Substitutions in a minibinder against a RelE/ParE family toxin

Our target is a bacterial type II toxin-antitoxin system toxin of the RelE/ParE family.

Target sequence: MPSKKVGLHEAAFAEAQAAYDWYATRNPAAAAAFIDELDHAIEQIGMFPDTGPSHLSGTRRYVMRRFPFTVIYRERERTIEIVAVAHARRRPGYWKERLKH

Starting binder: NEEKEAVLEELRKIAEEAERSRRVTVSAWIRMYFVIMRLPSKHKPEARRIFIEAFNDFFENDGDEEESVKIFERVIREIIEIIKKD

Structure prediction before any mutation:
């Protein structure tokens, strides 16, 4: 079965970019590893969307293994939307307004 | 300058990979986003707008691979033109 198409909310792109930049200025190898693990997370979410633990407001989560980030996503009728690439120290649910579209 | 030329080179590499593979993944879009956000602040609002609109088109096209490559290549071309105009 083909995986569902995965998209990102504009704010999630910005969050991924900010995390990548933070690592790139400190440890380029860590930045490369961050993007590789994010790529893997997106692939897994698209192939197995139901395996992520339930999270707030009907979302699910994918906890990155090597980095303190969690990919927050929701399943739509035909697609999957990543609503946040959330640092572990951010307030839970800060991304909830992104769900209103 | 050095940063602008680096961005141009990276964008060209990304476009070449998409053309060669005949596929565009979400990962490719994310990598392009990271590259375009290295542009000087004056170019970022326009580049971001072009990128997001194109990504939305890609997302809404129900996975047509050929159309996805065309959208991806067009957005890269448009962003390169912004860089070159300056």
């Amino acid at each position: 079965m083909p995986s569902k198409k995965v998209g990102l909310h504009e704010a999630a792109f910005a969050e991924a970019q900010a995390a990548y930049d933070w690592y790139a200025t400190r440890n380029p190898a860590a930045a490369a590893a961050f993007i590789d693990e994010l790529d893997h997370a997106i692939e897994q979410i698209g192939m197995f969307p139901d395996t992520g633990p339930s999270h707030l407001s009907g979302t699910r989560r994918y906890v990155m293994r090597r980095f303190p980030f969690t990919v927050i996503y929701r399943e739509r009728e035909r697609t999957i939307e990543i609503v946040a690439v959330a640092h572990a120290r951010r307030r839970p649910g800060y991304w909830k307004e992104r769900l209103k579209h | 300058n050095e940063e602008k030329e680096a961005v141009l080179e990276e964008l060209r590499k990304i476009a070449e990979e998409a053309e060669r593979s005949r596929r565009v993944t979400v990962s490719a879009w994310i990598r392009m986003y990271f590259v375009i956000m290295r542009l000087p602040s004056k170019h970022k609002p326009e580049a971001r707008r072009i990128f997001i609109e194109a990504f939305n088109d890609f997302f809404e096209n129900d996975g047509d691979e050929e159309e996805s490559v065309k959208i991806f290549e067009r957005v890269i071309r448009e962003i390169i033109e912004i860089i070159k105009k300056d």

Every structure and every change in binding we discuss is a prediction, and none has been measured.

Step 1. We begin with Y33D, made on the starting binder, our first template. Its Tyr33, in helix 2, rests against the target's Phe13, Ala14 and Gln17. Introduced into the binder, Y33D gives a predicted affinity that is severely compromised, and no reliable complex emerges. Aspartate probably fails to cover the surface the ring did, and puts a charge beside nonpolar groups. The template stays.

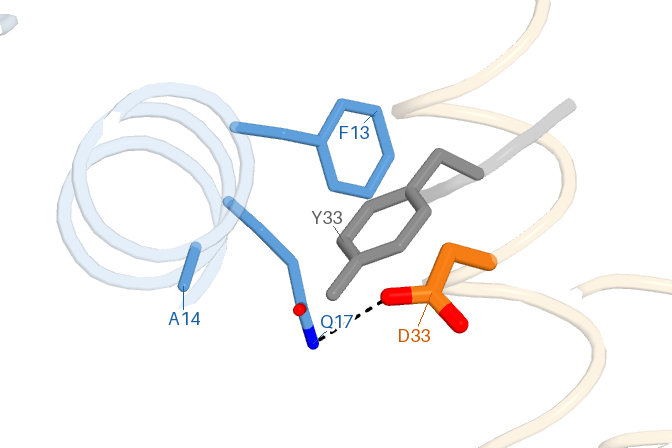
Y33D beside the target's Phe13, Ala14 and Gln17, with the old side chain gray, the new one orange and target residues blue. Here and below, any dashes link polar atoms that lie close in one sampled model; some don't hold up in repeat predictions, and the text doesn't count them.

Step 2. Next comes F34N+M37E+F59Y. The binder's Phe34 touches target Ala16, Gln17, Tyr20 and Ile35; its Met37 touches Gln17; and its Phe59, in helix 3, lies on Lys5, Val6, Gly7 and Thr79. This variant is predicted to bind much worse, with no trustworthy placement on the target. Making three nonpolar contacts more polar is a plausible cause, though we cannot apportion the blame. We discard it.

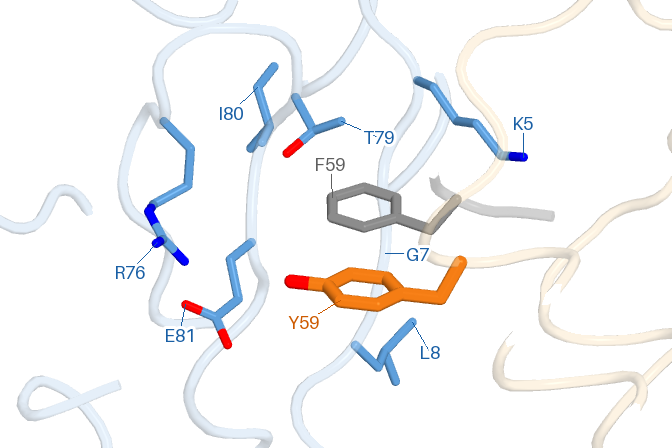
F59Y among target residues including Lys5, Gly7, Thr79 and Ile80.

Step 3. With F55H we change a helix 3 ring that contacts the target's Gly7 and Phe13. Upon F55H, the complex is predicted to form more readily. His55 keeps both contacts and adds target Leu8. The binder's Trp29 now reaches Phe13 and its Phe59 reaches Ile80 and Glu81, while its Arg31 gives up salt bridges to Asp36 and Asp39. A smaller, more polar ring may sit more comfortably against the target's strand. This becomes the template.

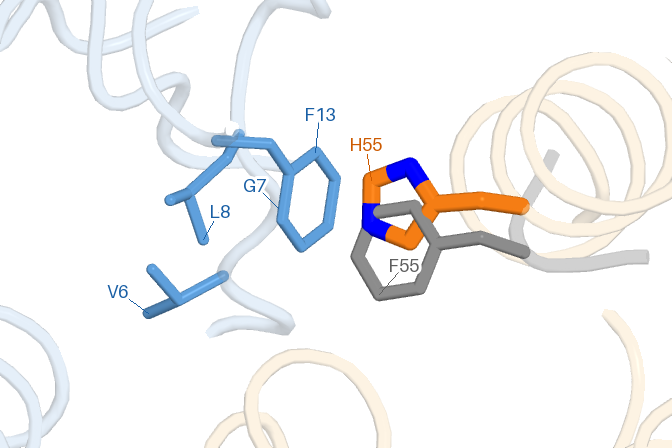
F55H with target Val6, Gly7, Leu8 and Phe13.

Step 4. Now we try F51L, where the binder's Phe51 leans on target Phe13. The change seems to hurt predicted binding. Leu51 has no lasting contact with the target, although neighbouring Ile52 now meets Phe13. Leucine presumably lacks the reach and flat face of the ring, and we keep Phe51.

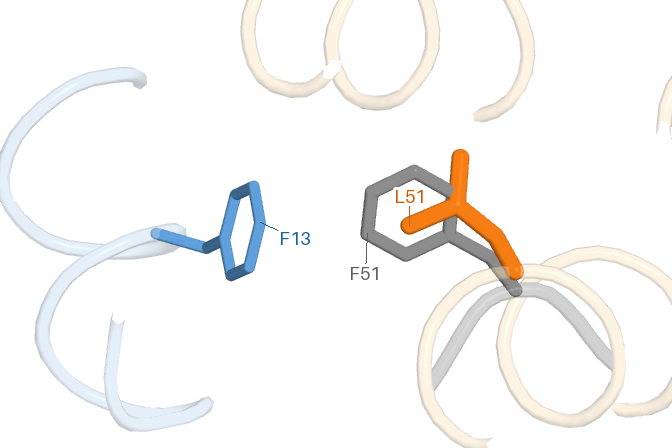
F51L next to target Phe13.

Step 5. Consider V26I+R48K+F59I. In the template, Val26 touches target Val6 and Ile42, Arg48 pairs with Glu10, and Phe59 spans Lys5 to Gly7 and Thr79 to Glu81. Compared with the template, this combination is predicted to reduce affinity. Ile26 trades Val6 for Leu8, Lys48 preserves the salt bridge, and Ile59 retains only Gly7 and Thr79. The shrunken footprint at 59 is a likely cause, but it is not tested alone. None of these is kept.

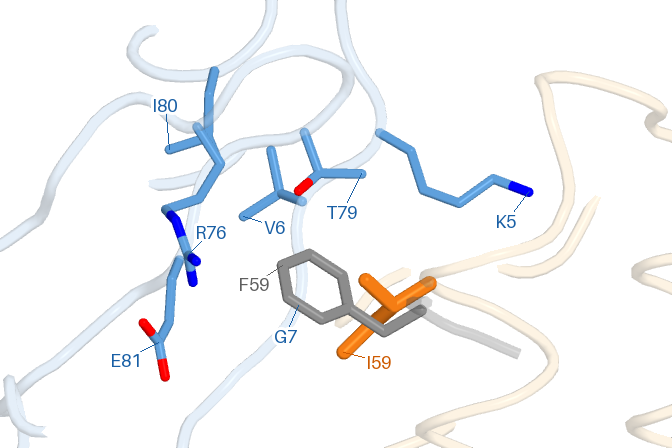
F59I against target Lys5 to Gly7, Arg76 and Thr79 to Glu81.

Step 6. R48N+F51V+I52A alters three helix 3 residues: Arg48 and Ile52, which meet target Glu10, and Phe51, which meets Phe13. Under this variant, interaction with the target is expected to be strongly disfavoured, and the binder finds no convincing position. All three side chains get shorter, which probably leaves this part of the target poorly covered. The template is unchanged.

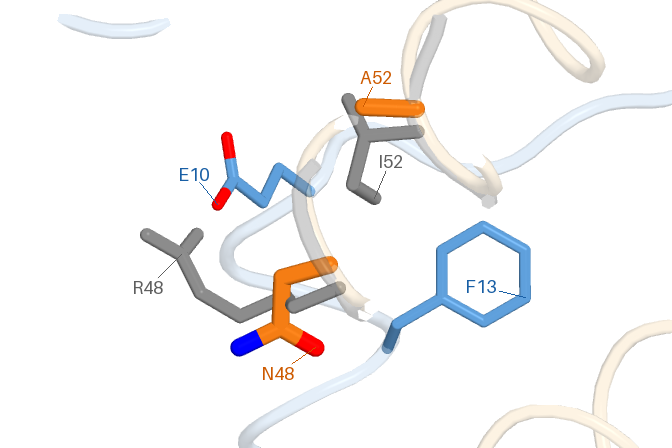
R48N and I52A, laid onto the template's pose, near target Glu10 and Phe13.

Step 7. In I30V+R48Q+I52D, the two binder residues facing target Glu10 change again, along with Ile30, which sits on Leu8 and Phe13. Introduced together, they give a computed affinity that is badly compromised, with no dependable complex to inspect. Placing an acid beside Glu10 while removing its positive partner could cause repulsion, though the effects are not separated. We set the variant aside.

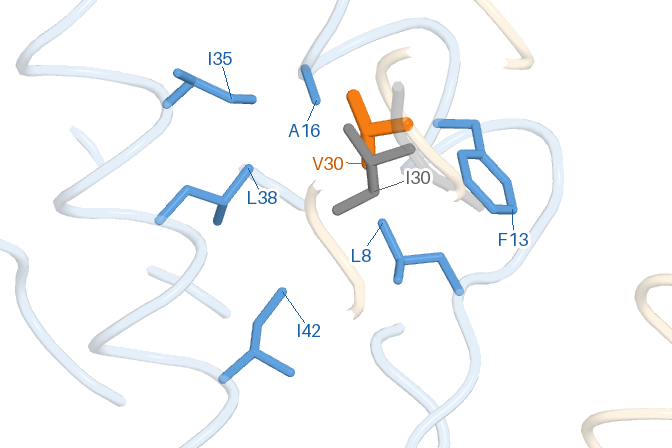
I30V surrounded by target Leu8, Phe13, Ala16, Ile35, Leu38 and Ile42.

Step 8. N61D takes us to a binder loop, where Asn61 makes a backbone hydrogen bond with target Lys5. The variant probably binds about equally well, by prediction. Asp61 keeps that bond, and the binder's Arg31 regains its salt bridge to Asp39. A backbone contact may depend little on the choice between such similar side chains. Asn61 stays.

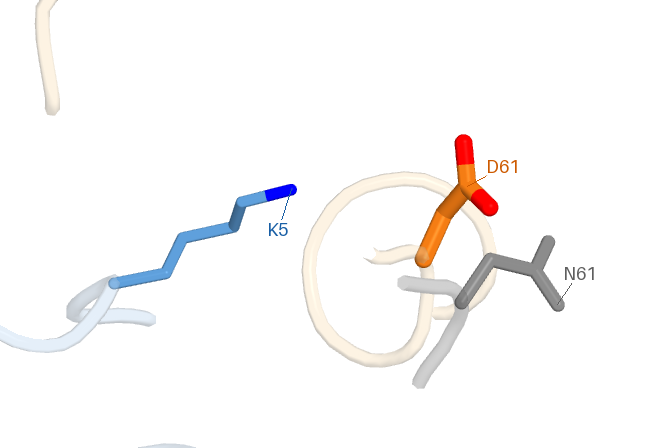
N61D beside target Lys5.

Step 9. Then we have F58W, in helix 3. The binder's Phe58 lies against target Lys5 and shares a backbone hydrogen bond with it. Upon F58W, the modelled complex forms far more readily. Trp58 keeps both interactions, while the binder's Val26 adds Gly7 and its Ile52 adds Phe13. The broader ring may cover the lysine's hydrocarbon stem better and settle the binder against the target. We adopt this as the template.

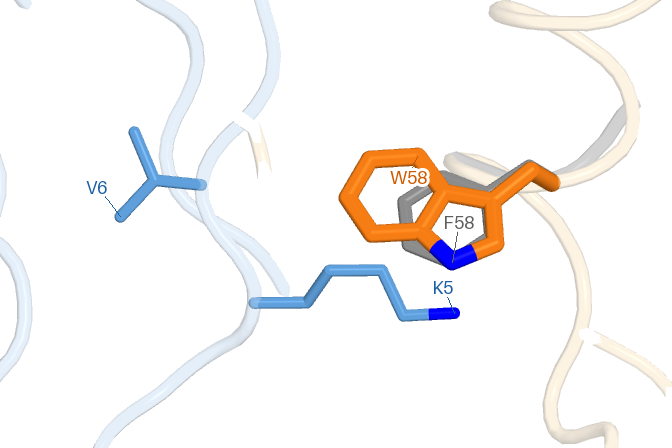
F58W with target Lys5 and Val6.

Step 10. D62W replaces a binder loop aspartate that forms a salt bridge with target Arg78. The change seems to hurt predicted binding a great deal. Trp62 lies against Arg78 and Thr79, but the charge pair is gone, and the added packing apparently cannot repay it. We keep Asp62.

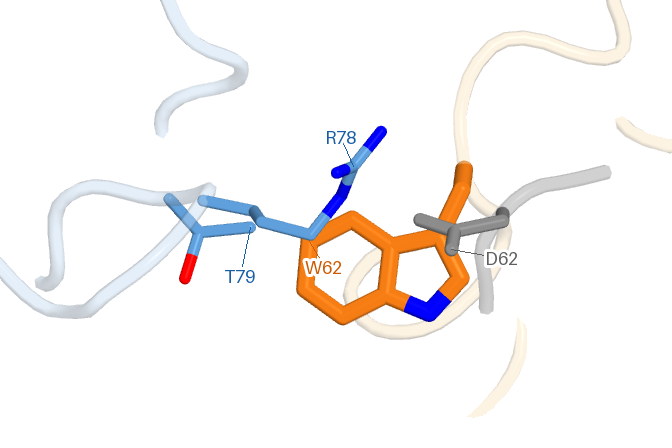
D62W with target Arg78 and Thr79.

Step 11. F51Y adds a hydroxyl to the binder ring that touches target Phe13. Compared with the template, it is predicted to reduce affinity sharply, and no credible complex results. There may be no room or hydrogen-bond partner for the hydroxyl. Together with step 4, this suggests a site particular about both shape and polarity, so Phe51 remains.

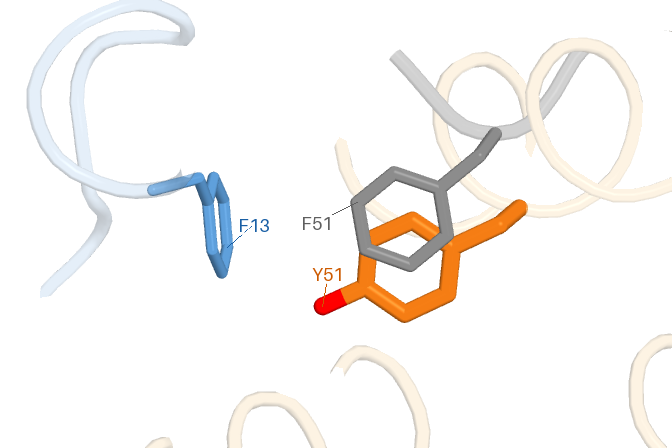
F51Y next to target Phe13.

Step 12. One position along is I52W, where the binder's Ile52 contacts target Glu10 and Phe13. Under I52W, the interaction is expected to be heavily disfavoured. Trp52 keeps both contacts and even hydrogen-bonds to Glu10, but three binder-to-target contacts disappear: Val26 with Gly7, Ser27 with Asp39, and Tyr33 with Ala14. So large a ring may push helix 2 out of place. The template stands.

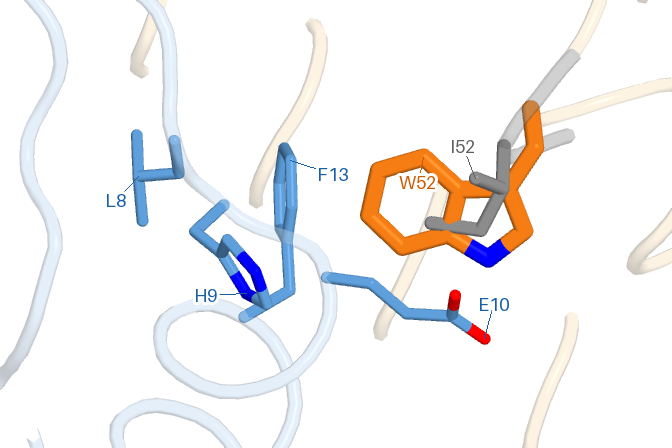
I52W with target Leu8, His9, Glu10 and Phe13.

Step 13. We turn to S27T+I30V+I52F. The binder's Ser27 hydrogen-bonds to target Asp39, its Ile30 touches Leu8 and Phe13, and its Ile52 touches Glu10 and Phe13. Introduced into the binder, these give a predicted affinity that is compromised. All three keep their partners, and Thr27 adds packing on Asp39. Elsewhere in the binder, Val26 gains Leu8, Tyr33 loses Ala14, and His55 loses a hydrogen bond it has been making to the Leu8 backbone. These shifts single out no culprit, and we do not keep the variant.

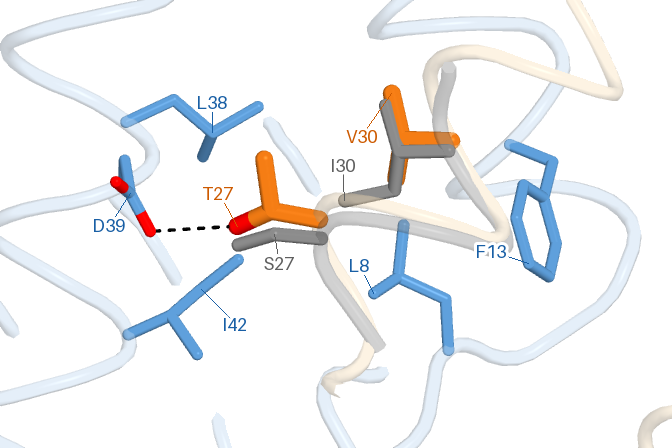
I30V and S27T with target Leu8, Phe13, Leu38, Asp39 and Ile42.

Step 14. S27T+F34I+I52F repeats two of those substitutions, now with a change at the binder's Phe34, which contacts target Ala16, Gln17, Tyr20 and Ile35. This variant probably binds better, according to the prediction. Ile34 touches only Gln17 and Tyr20, and the binder's Arg31 takes up Ile35. Thr27, Phe52 and the other shifts look as they do in step 13. A more compact residue at 34 may let the helices fit better, though this step alone cannot assign the credit. All three enter the template.

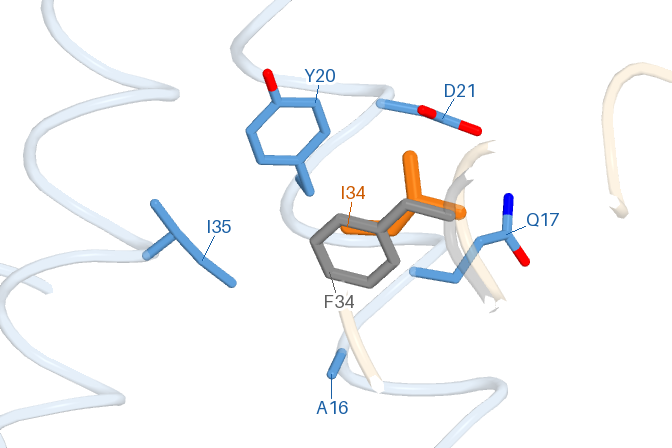
F34I with target Ala16, Gln17, Tyr20, Asp21 and Ile35.

Step 15. Now I30V comes alone, at the binder residue resting on target Leu8 and Phe13. Upon I30V, the complex is predicted to form about as readily. Val30 keeps both contacts, so the extra carbon seems dispensable here. Notice that this variant differs from that of step 13 only by F34I and fares better, which supports Ile34 in this setting. The template keeps Ile30.

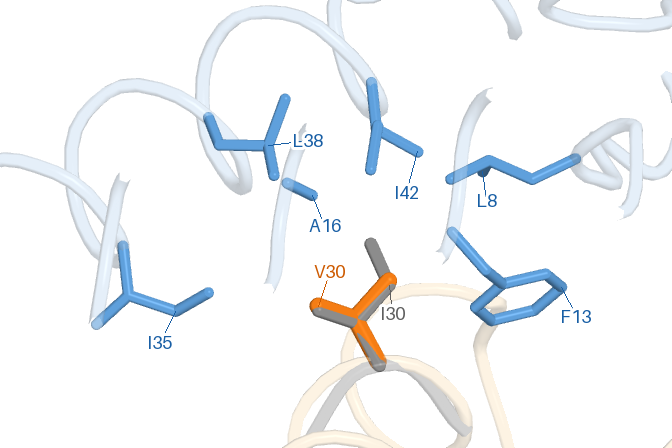
I30V with target Leu8, Phe13, Ala16, Ile35, Leu38 and Ile42.

Step 16. In R48E+F52L+G63W, the binder's Arg48 starts out paired with target Glu10, Phe52 lies on Glu10 and Phe13, and Gly63 only grazes Lys5. The change seems to do essentially nothing to predicted binding. Glu48 has no persistent partner, Leu52 keeps only Glu10, and Trp63 remains marginal. Meanwhile, the binder's Tyr33 recovers Ala14 and its His55 regains the hydrogen bond to Leu8. Gains may offset losses, but the salt bridge looks dispensable here, so its loss alone may not explain steps 6 and 7. We retain the template.

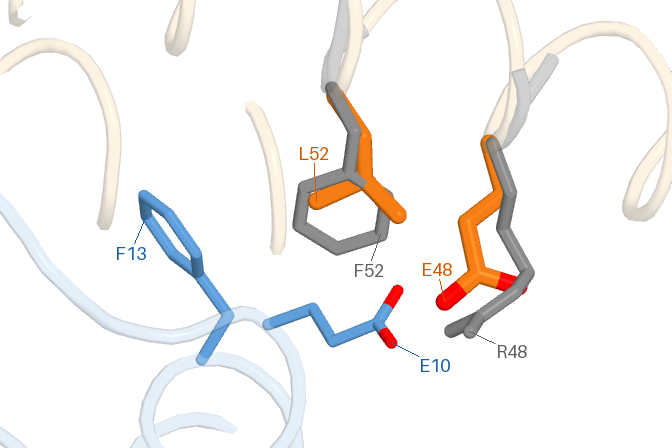
F52L and R48E with target Glu10 and Phe13.

Step 17. W29I+I30K+H55W changes three binder residues that touch target Phe13. Ile30 also meets Leu8, and His55 meets Gly7 and Leu8. Compared with the template, the combination is predicted to reduce affinity greatly, leaving no reliable binding arrangement. A charge in a hydrophobic site, a lost ring at 29 and crowding at 55 could each contribute. Nothing is carried forward.

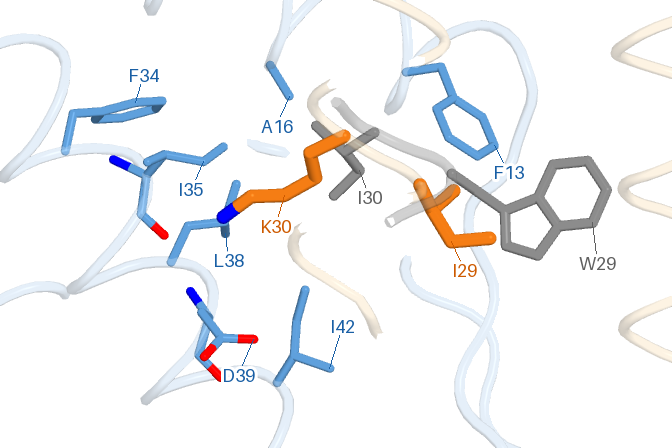
I30K and W29I, laid onto the template's pose, near target residues including Phe13, Ala16, Ile35 and Leu38.

Step 18. D86S changes the binder's C-terminal residue, which makes no sustained contact with the target. Under D86S, the interaction is expected to be essentially unaffected. Ser86 also stays clear, as we would expect away from the interface, although the binder's Arg31 slips off target Ile35. We keep Asp86.

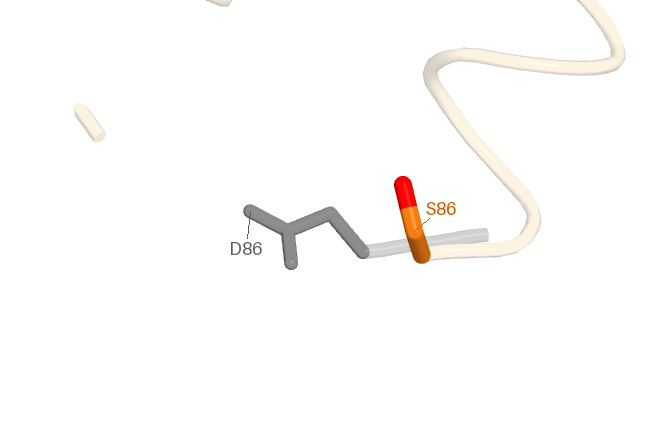
D86S, with no target residue near enough to be drawn.

The best design is therefore the template from step 14, carrying S27T+F34I+I52F+F55H+F58W. It is predicted to bind far better than the starting binder, with a confidently modelled interface.

Final binder: NEEKEAVLEELRKIAEEAERSRRVTVTAWIRMYIVIMRLPSKHKPEARRIFFEAHNDWFENDGDEEESVKIFERVIREIIEIIKKD

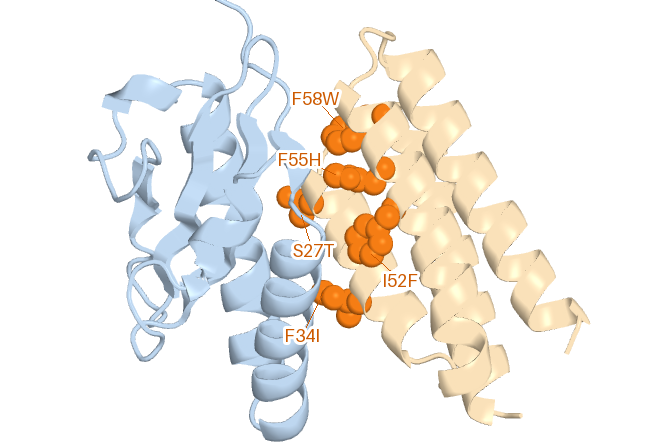
The whole final complex, with the target pale blue, the binder pale orange and side chains that differ from the start as orange spheres.

So what does this target want? The predictions favour a largely nonpolar enclosure for its Phe13, built from the binder's Trp29, Ile30, Tyr33, Phe51, Phe52 and His55. Position 51 prefers phenylalanine to leucine or tyrosine, and position 30 accepts isoleucine or valine in the final setting. Nearby, a compact isoleucine at 34 suits the target's Gln17 and Tyr20, while a small hydroxyl side chain at 27 meets its Asp39.

Along the target's Lys5 to Leu8, the predictions favour rings: histidine at 55, tryptophan at 58 and, less certainly, phenylalanine at 59. They also favour keeping the binder's Asp62 opposite target Arg78, whereas binder positions 48, 61, 63 and 86 appear more forgiving. They argue against aspartate at 33, tryptophan at 52 or 62 and, more tentatively, charged or much shorter side chains around target Phe13. Adding a contact is no guarantee of better predicted binding, because a substitution may disturb the fit elsewhere.